An aspartate on a loop of the target, a C-type lysozyme inhibitor domain-containing protein from Pseudomonadota, lay surrounded by polar and basic side chains from the light chain of the starting antibody Fv. With a nearby glutamate it formed an acidic patch, beside an aromatic and aliphatic surface covered by the heavy chain.

Target sequence: MKYWILGLSLMVMACSHSVDVKDQASYKCGDQIIRVTVLNDNSMIVRANGIDHVLTKVASPAGEKYEDAVSQVSFTKQDGEFYLGMQGRNYPLCLKIK

Starting design: VH: EVQLEQSGAELMKPGASVKISCKATGYNILDYYMEWIKQRPGHSLEWIGEIAPLLGTTYYNEKVKGKVTFTADASSNTAYMQLSSLTSEDSAVYYCARAWFGTMYWGQGTTLTVSS VL: DIELTQSPATLSVTPGDSVSLSCRASQSVGKSLHWYQQKSHESPRLLIKYATELESGIPSRFSGSGSGTDFTLSINSVETEDFGVYFCQQRSGKPRTFGGGTKLDIK

This is the structural model for those sequences.
């Protein structure tokens, strides 16, 4: 089990198994390259510009949305497509890269 | 402003091949999928598939597998669809389109007529 | 493939009438259901995205409702420019699919 964020795992995991990384991928969203690490059903980490942002799931009428309102970073799944928001800007479609 | 400009109408004989172009302006085709849609006269719209030019990956509707090939040229910001072994069933209007946050941006359509 | 069944196939109305068009999916598509208008010799025009969101520039007499498998496009007080064919599209899965369309005709 690889956990580069073990501190977060201890805070979010009360008495269950170690958090398995369910999805870990890099995306190109226009000129922005990000790395997304899904921690569980309700949280993920988005690394952008060398900074890790912890996003939590919020209510969304049209899909799944995760955000950190303080840093204004969001990651949205709609129509099976992924979208990045940062500082009020909506980026081009996120294309999964290797 | 996003615009998709398609090549002009084509009149083709059965058995031939044709290549339809879709030139994008107002965005970089490397940033999105390009989707292709077929509409035969008096019929509904049929999604043919898509290409991700950045990744070089394609998805084809099973109904058109072996009929259709998608390519793209980043330097001209243009996507292409080639149809081979044409039959009268290929007579249709063909659209290119690009989605972003649920909004589809459509080309004007290219009419293909296949007649013996 | 996810099939979309639209009804009725043709709907004849007088301008000023209010109408509802139905789209039913063969399996749940959540909110990934979009409505288009197409007039003769034109590209489809997006009206409603994600089942209920009115597209920018579309008149407010258009509205959408539903989720899962049953969806409705409503037109309050039909105008003469509204005549044409209406399609639903699902984008929940691939291939993306369209309904067979509903033709809105003048009575």
């Amino acid at each position: 089990m690889k956990y580069w964020i073990l501190g977060l795992s201890l805070m979010v995991m009360a008495c269950s198994h170690s958090v398995d990384v369910k999805d870990q991928a890099s995306y190109k969203c226009g000129d922005q390259i990000i790395r997304v690490t899904v921690l569980n059903d309700n949280s993920m980490i988005v690394r952008a510009n060398g900074i890790d942002h912890v996003l939590t799931k919020v209510a969304s009428p049209a899909g799944e949305k995760y955000e950190d309102a303080v840093s204004q970073v969001s990651f949205t799944k709609q129509d099976g497509e992924f979208y990045l928001g940062m500082q009020g800007r909506n980026y081009p479609l996120c294309l999964k890269i290797k | 402003e996003v615009q998709l400009e398609q090549s002009g109408a084509e009149l083709m004989k059965p058995g031939a091949s044709v290549k339809i172009s879709c030139k994008a302006t107002g965005y970089n085709i490397l940033d999105y999928y390009m989707e292709w849609i077929k509409q035969r006269p008096g019929h509904s719209l049929e999604w043919i598939g898509e290409i991700a030019p950045l990744l070089g990956t394609t998805y084809y509707n099973e109904k058109v597998k072996g009929k259709v090939t998608f390519t793209a040229d980043a330097s001209s910001n243009t996507a292409y669809m080639q149809l081979s072994s044409l039959t009268s069933e290929d007579s249709a209007v063909y659209y290119c389109a690009r989605a972003w946050f649920g909004t589809m941006y459509w080309g004007q359509g290219t009419t293909l007529t296949v007649s013996s | 493939d996810i099939e979309l069944t639209q009804s009725p196939a043709t709907l004849s109305v007088t301008p000023g009438d209010s109408v509802s068009l139905s789209c039913r999916a063969s399996q749940s598509v959540g909110k990934s259901l979009h409505w288009y208008q197409q007039k003769s010799h034109e590209s489809p025009r997006l009206l409603i995205k994600y089942a209920t969101e009115l597209e920018s520039g579309i008149p407010s007499r258009f509205s959408g409702s539903g989720s899962g498998t049953d969806f409705t496009l409503s037109i309050n007080s039909v105008e003469t420019e509204d005549f044409g064919v209406y399609f639903c599209q699902q984008r929940s899965g691939k291939p993306r699919t369209f309904g067979g369309g509903t033709k809105l005709d003048i009575k």

All structures and binding outcomes described here were computed predictions, and none was measured. Binder residues are marked HC (heavy chain) or LC (light chain) and numbered sequentially along each chain. Each candidate was compared with its parent, the best design up to that point.

The first candidate combined HC Leu54Ile with HC Phe101His. The leucine, in CDR-H2, had rested against target Lys28 and Leu95, while the phenylalanine, in CDR-H3, had contacted target Tyr83 and Asn90 and hydrogen-bonded to Tyr83 through its backbone. This candidate was predicted to be a far weaker binder than the parent, and no reliable complex emerged. A smaller, more polar ring may have suited Tyr83 poorly, although the altered branching at HC position 54 could also have been responsible.

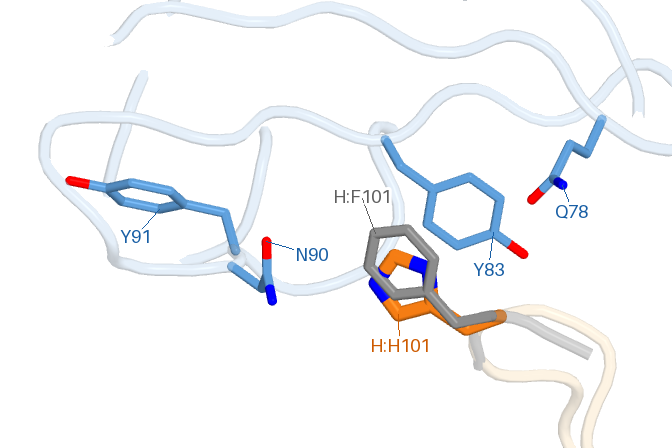
HC Phe101His beside target Gln78, Tyr83, Asn90 and Tyr91, with the old side chain gray, the new one orange and the target's residues blue. Here and below, any dashes link polar atoms that lie close in one sampled model; a bond that most other predictions lack is treated as absent in the text.

LC Arg96Ile replaced a CDR-L3 arginine that formed a salt bridge with target Glu81 and a hydrogen bond to the backbone of target Asp79. The result was a large loss of predicted affinity, with the binder's position left uncertain. An isoleucine side chain offers neither charge nor hydrogen-bond donors, so the acidic patch had probably lost an important partner.

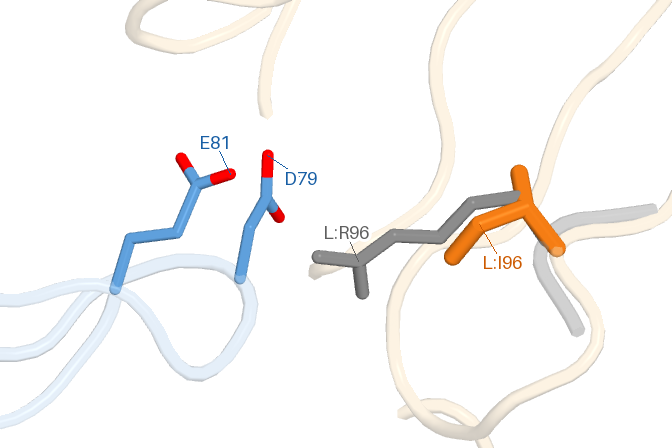
LC Arg96Ile, superimposed on the parent's pose, with target Asp79 and Glu81.

In the same loop, LC Arg91Ile removed an arginine that lay against target Asp79 and formed salt bridges with both Asp79 and Glu81. Modelled binding was far weaker than that of the parent. The complex could not be placed with confidence, plausibly because covering carboxylates with hydrocarbon strips away their water without compensating their charge.

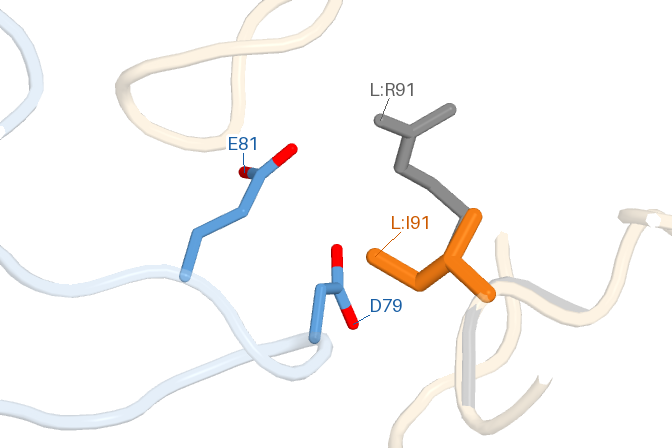
LC Arg91Ile, superimposed on the parent's pose, with target Asp79 and Glu81.

HC Asp31Glu lengthened a CDR-H1 side chain that had formed a salt bridge with target Lys28 and touched target Pro92. The candidate was predicted to bind about as well as the parent, which was retained. The glutamate lay against target Gly30 and Pro92 without the salt bridge, suggesting that this ion pair contributed little or that the new packing offset its loss.

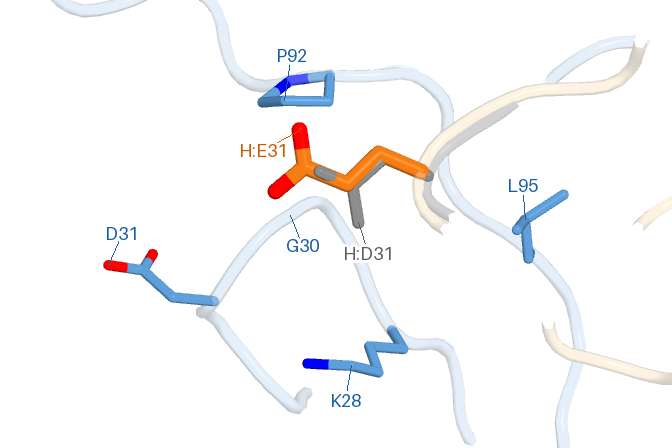
HC Asp31Glu among target Lys28, Gly30, Pro92 and Leu95.

HC Asp31Ala was then paired with HC Phe101Gln, altering both the partner of target Lys28 and the ring against target Tyr83 and Asn90. Predicted affinity fell steeply, and no dependable pose was found. Since the Lys28 salt bridge had appeared dispensable, loss of the ring was the likelier cause, but the two mutations were not separated.

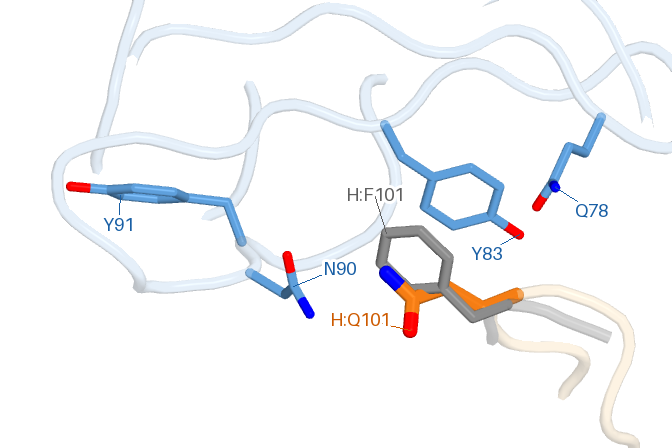
HC Phe101Gln, overlaid on the parent's pose, near target Gln78, Tyr83, Asn90 and Tyr91.

HC Leu55Glu introduced a charge at a CDR-H2 position that only grazed target Leu95, Lys96 and Ile97. Computed binding was much weaker than the parent's, and the arrangement of the complex was unresolved. Such slight contacts did not explain so large an effect, although the cost of desolvating a carboxylate near aliphatic residues may have contributed.

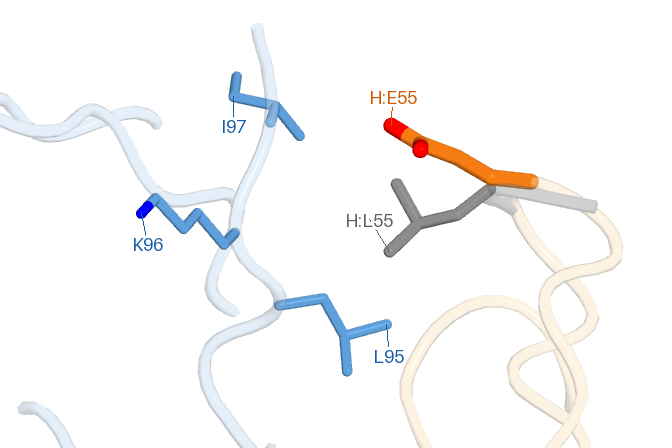
HC Leu55Glu beside target Leu95, Lys96 and Ile97.

The next candidate carried HC Asp31Arg and HC Glu35Leu. The aspartate had contacted target Lys28 and Pro92, and the glutamate had sat close to the like charge of target Glu81. This was predicted to be a much poorer binder than the parent, and it yielded no trustworthy pose. Any relief of repulsion near Glu81 may have been outweighed by placing arginine near Lys28, or by leucine disturbing the antibody's own packing.

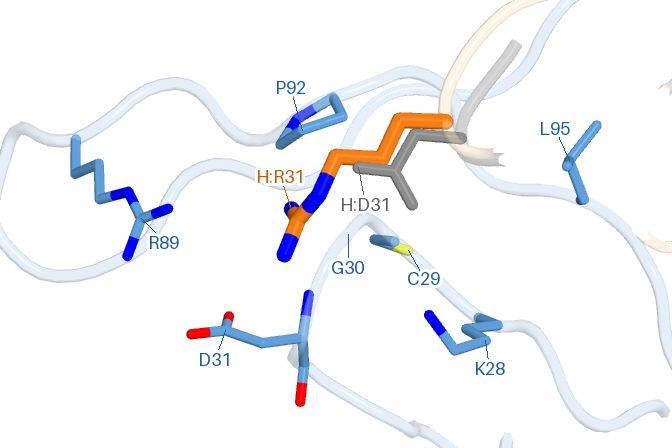
HC Asp31Arg, overlaid on the parent's pose, with target residues including Lys28, Arg89, Pro92 and Leu95.

HC Tyr32Arg and LC Lys31Tyr replaced, respectively, a ring lying on target Pro92 and Leu93 and a lysine that brushed target Pro61 and Ala62. The pair brought a loss of predicted affinity. Both new side chains made only glancing contacts. HC Trp100 lost its packing on Pro92 and its hydrogen bond to the backbone of target Tyr91, while HC Asp31 exchanged its salt bridge for a backbone hydrogen bond with Leu93. HC Tyr32 may therefore have helped to seat the neighbouring loop, though its effect was not isolated.

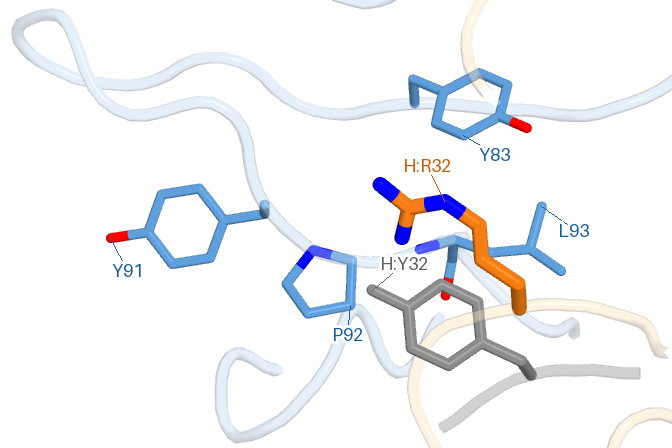
HC Tyr32Arg with target Tyr83, Tyr91, Pro92 and Leu93.

LC His34Lys changed a CDR-L1 histidine that hydrogen-bonded to target Asp79. The candidate was predicted to be a stronger binder than the parent and took its place. The lysine formed a salt bridge with Asp79, probably benefiting from its longer reach and a more dependable positive charge than histidine carries. Elsewhere, HC Phe101 shifted from target Asn90 towards Thr76, the backbone of HC Gly102 replaced LC Tyr50 as hydrogen-bond partner to target Gln78, and HC Asp31 lost its bridge to target Lys28.

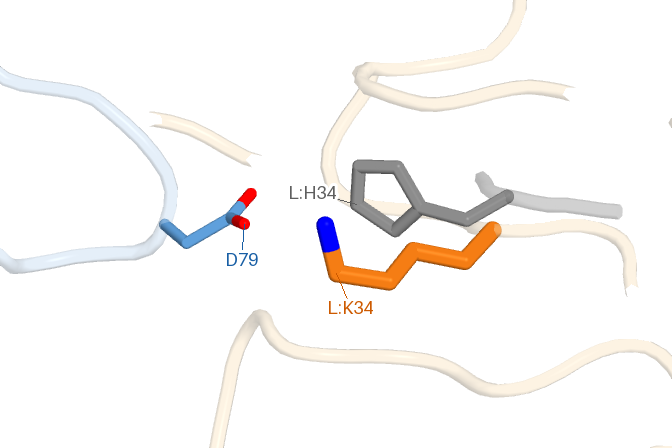
LC His34Lys beside target Asp79.

On this new parent, HC Ala99Asn was combined with LC Glu53Asp. The alanine had scarcely reached target Glu81, whereas the glutamate had rested on target Pro61. Predicted affinity was essentially unchanged, and neither mutation was kept. The asparagine hydrogen-bonded to Glu81, but the shorter aspartate made no persistent contact, and LC Lys34 and LC Arg91 lost their salt bridges to target Asp79. The gains and losses apparently cancelled.

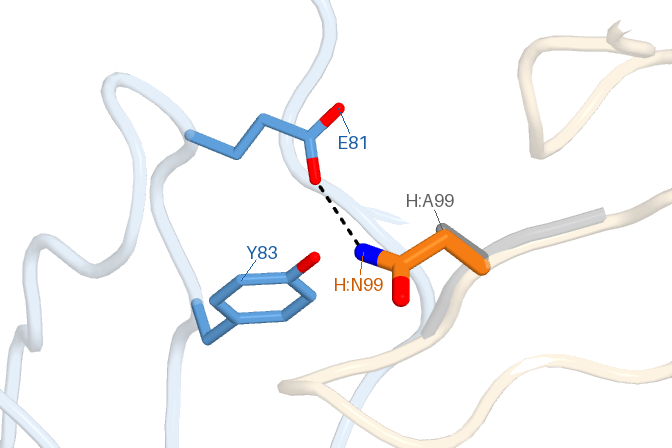
HC Ala99Asn with target Glu81 and Tyr83.

HC Leu30Phe, at a position marginally in contact with target Leu95, was tried together with LC Arg91Ile, which again removed a salt bridge to target Asp79. Modelled binding fell far below that of the parent, with no well-defined complex. The earlier result for LC Arg91Ile alone offered a sufficient explanation and suggested that LC Lys34 could not stand in for the arginine.

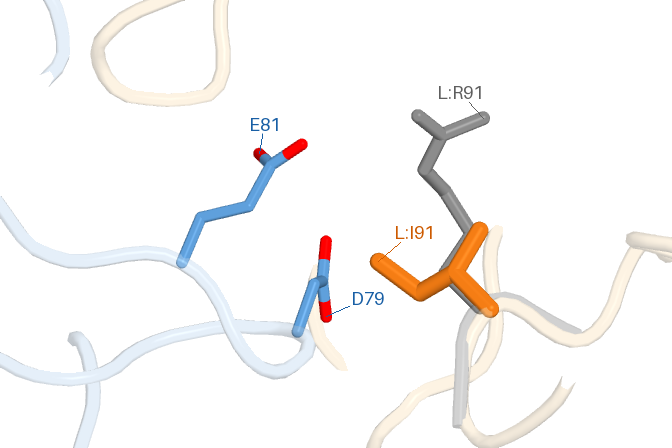
LC Arg91Ile, placed on the parent's pose, beside target Asp79 and Glu81.

LC Lys31Leu and LC Arg96Leu made two basic positions aliphatic. The lysine had only skimmed target Pro61, while the arginine had formed a salt bridge with target Glu81. The candidate was expected to bind far more weakly than the parent, and its pose remained uncertain. The resemblance to LC Arg96Ile pointed to the missing arginine, without excluding a contribution from LC position 31.

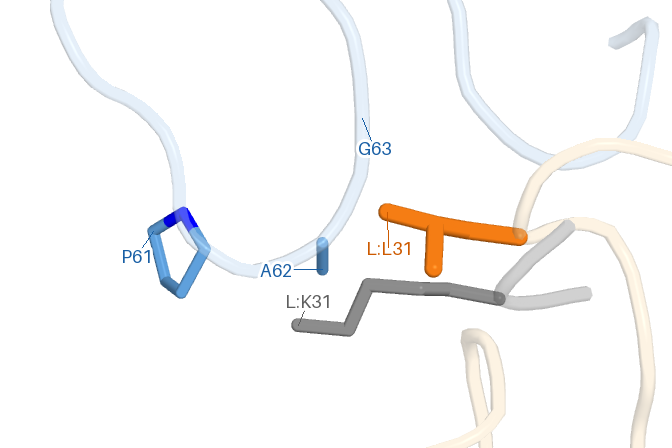
LC Lys31Leu near target Pro61, Ala62 and Gly63.

HC Phe101Asn altered only the residue whose ring now lay against target Thr76, Gln78 and Tyr83. A large drop in predicted affinity followed. Asparagine preserved the backbone hydrogen bond to Tyr83 but lost the packing, and the bond from HC Gly102 to Gln78 and the bridge from LC Arg91 to target Asp79 also disappeared. The ring's nonpolar bulk thus seemed to support the surrounding interface, consistent with the earlier histidine and glutamine candidates.

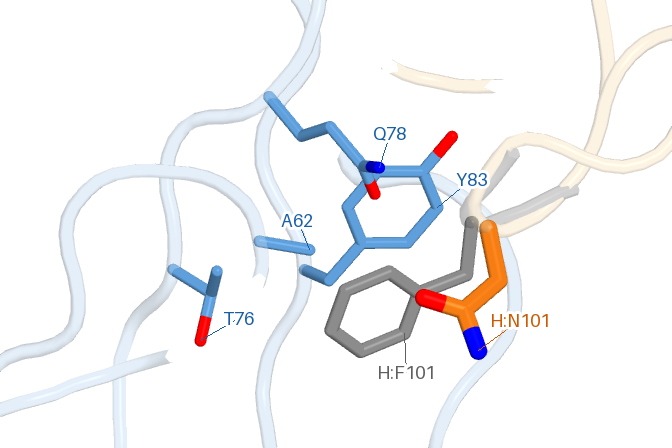
HC Phe101Asn among target Ala62, Thr76, Gln78 and Tyr83.

HC Tyr33Lys and HC Trp100Phe were introduced together. The tyrosine had covered target Leu93 and Leu95, and the tryptophan had contacted target Tyr83, Asn90 and Pro92 while hydrogen-bonding to the backbone of Tyr91. Computed binding was stronger than that of the parent, and both mutations were carried forward. The lysine kept the leucine contacts and added a salt bridge to target Glu81, while the phenylalanine stayed on Tyr83 and Pro92 without the hydrogen bond. LC Arg96 also regained its bond to the backbone of target Asp79. Lysine's hydrocarbon stem and charged tip plausibly suited this border between nonpolar and acidic surfaces, but the gain could be assigned only to the pair.

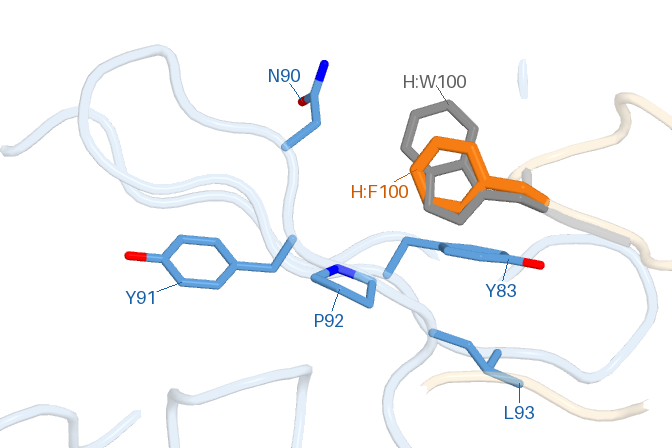
HC Trp100Phe with target Tyr83, Asn90, Tyr91, Pro92 and Leu93.

HC Phe101Tyr added a hydroxyl to the ring contacting target Thr76, Gln78 and Tyr83. In predicted binding the candidate differed little from the parent, and it was not adopted. Tyrosine retained the backbone hydrogen bond and lay against target Tyr83 and Asn90, suggesting that a six-membered aromatic ring met the needs of this position and that the hydroxyl offered no net benefit.

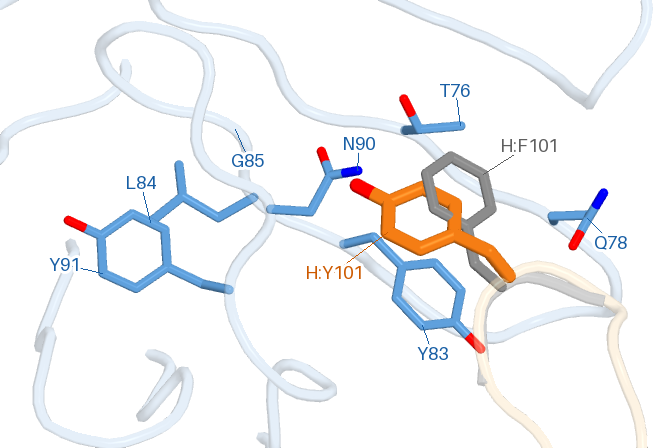
HC Phe101Tyr with target residues including Thr76, Gln78, Tyr83 and Asn90.

HC Phe101Asp replaced the same ring, still packed against target Thr76, Gln78 and Tyr83, with a short acidic side chain. The predicted loss of affinity was large, and no reliable pose was obtained. Aspartate presumably forfeited the packing, as asparagine had, while also bringing negative charge towards an already acidic site.

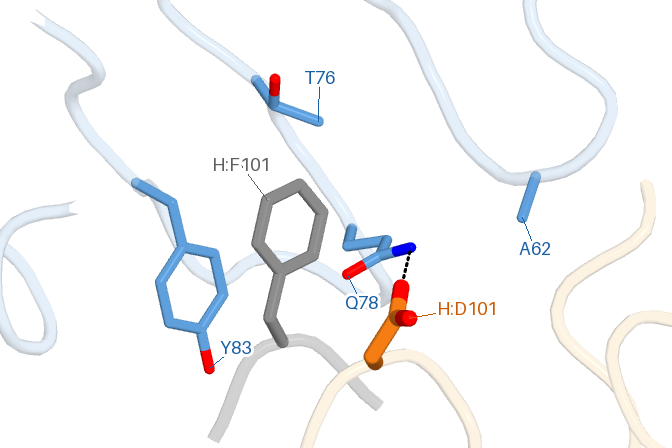
HC Phe101Asp among target Ala62, Thr76, Gln78 and Tyr83.

HC Phe100Tyr was combined with LC Gly30Asp. The phenylalanine had rested on target Tyr83 and Pro92, whereas the glycine had made no lasting contact. Modelled binding exceeded that of the parent, and both mutations were kept. Tyrosine maintained the packing and restored the hydrogen bond to the backbone of target Tyr91 that tryptophan had once supplied, while the aspartate formed no stable contact. The restored bond was a plausible explanation, although an indirect effect of the aspartate could not be excluded.

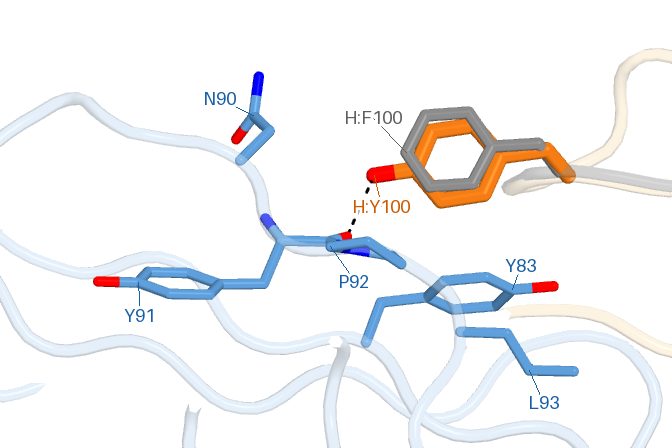
HC Phe100Tyr with target Tyr83, Asn90, Tyr91, Pro92 and Leu93.

This candidate was the best design overall, differing from the start by HC Tyr33Lys, HC Trp100Tyr, LC Gly30Asp and LC His34Lys. Its interface was modelled with confidence, and its predicted binding was far stronger than that of the starting design.

Final design: VH: EVQLEQSGAELMKPGASVKISCKATGYNILDYKMEWIKQRPGHSLEWIGEIAPLLGTTYYNEKVKGKVTFTADASSNTAYMQLSSLTSEDSAVYYCARAYFGTMYWGQGTTLTVSS VL: DIELTQSPATLSVTPGDSVSLSCRASQSVDKSLKWYQQKSHESPRLLIKYATELESGIPSRFSGSGSGTDFTLSINSVETEDFGVYFCQQRSGKPRTFGGGTKLDIK

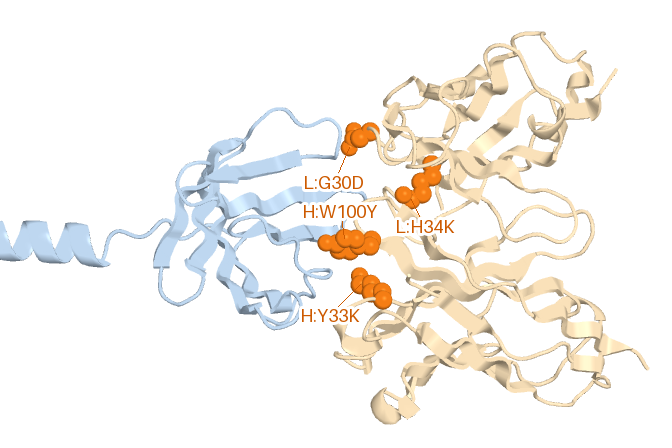
The whole final complex, with the target pale blue, the binder pale orange and the side chains that differ from the start shown as orange spheres.

Taken together, the predictions favored a binder that surrounded target Asp79 and Glu81 with long, positively charged side chains. LC Lys34 and LC Arg91 paired with Asp79, and LC Arg96 and HC Lys33 with Glu81, the evidence being firmest for the light-chain positions, each of which was mutated alone. On the adjoining surface they favored aromatic rings: phenylalanine or tyrosine at HC position 101 against target Tyr83, a ring at HC position 100 over target Tyr83 and Pro92, perhaps best with a donor for the Tyr91 backbone, and probably tyrosine at HC position 32 on target Pro92 and Leu93. HC Leu54 and LC Tyr50 supplied flanking contacts whose individual importance was not established, while the salt bridge to target Lys28 appeared optional. The predictions argued against aliphatic replacements for either CDR-L3 arginine, smaller polar or acidic residues at HC position 101, and glutamate in place of HC Leu55.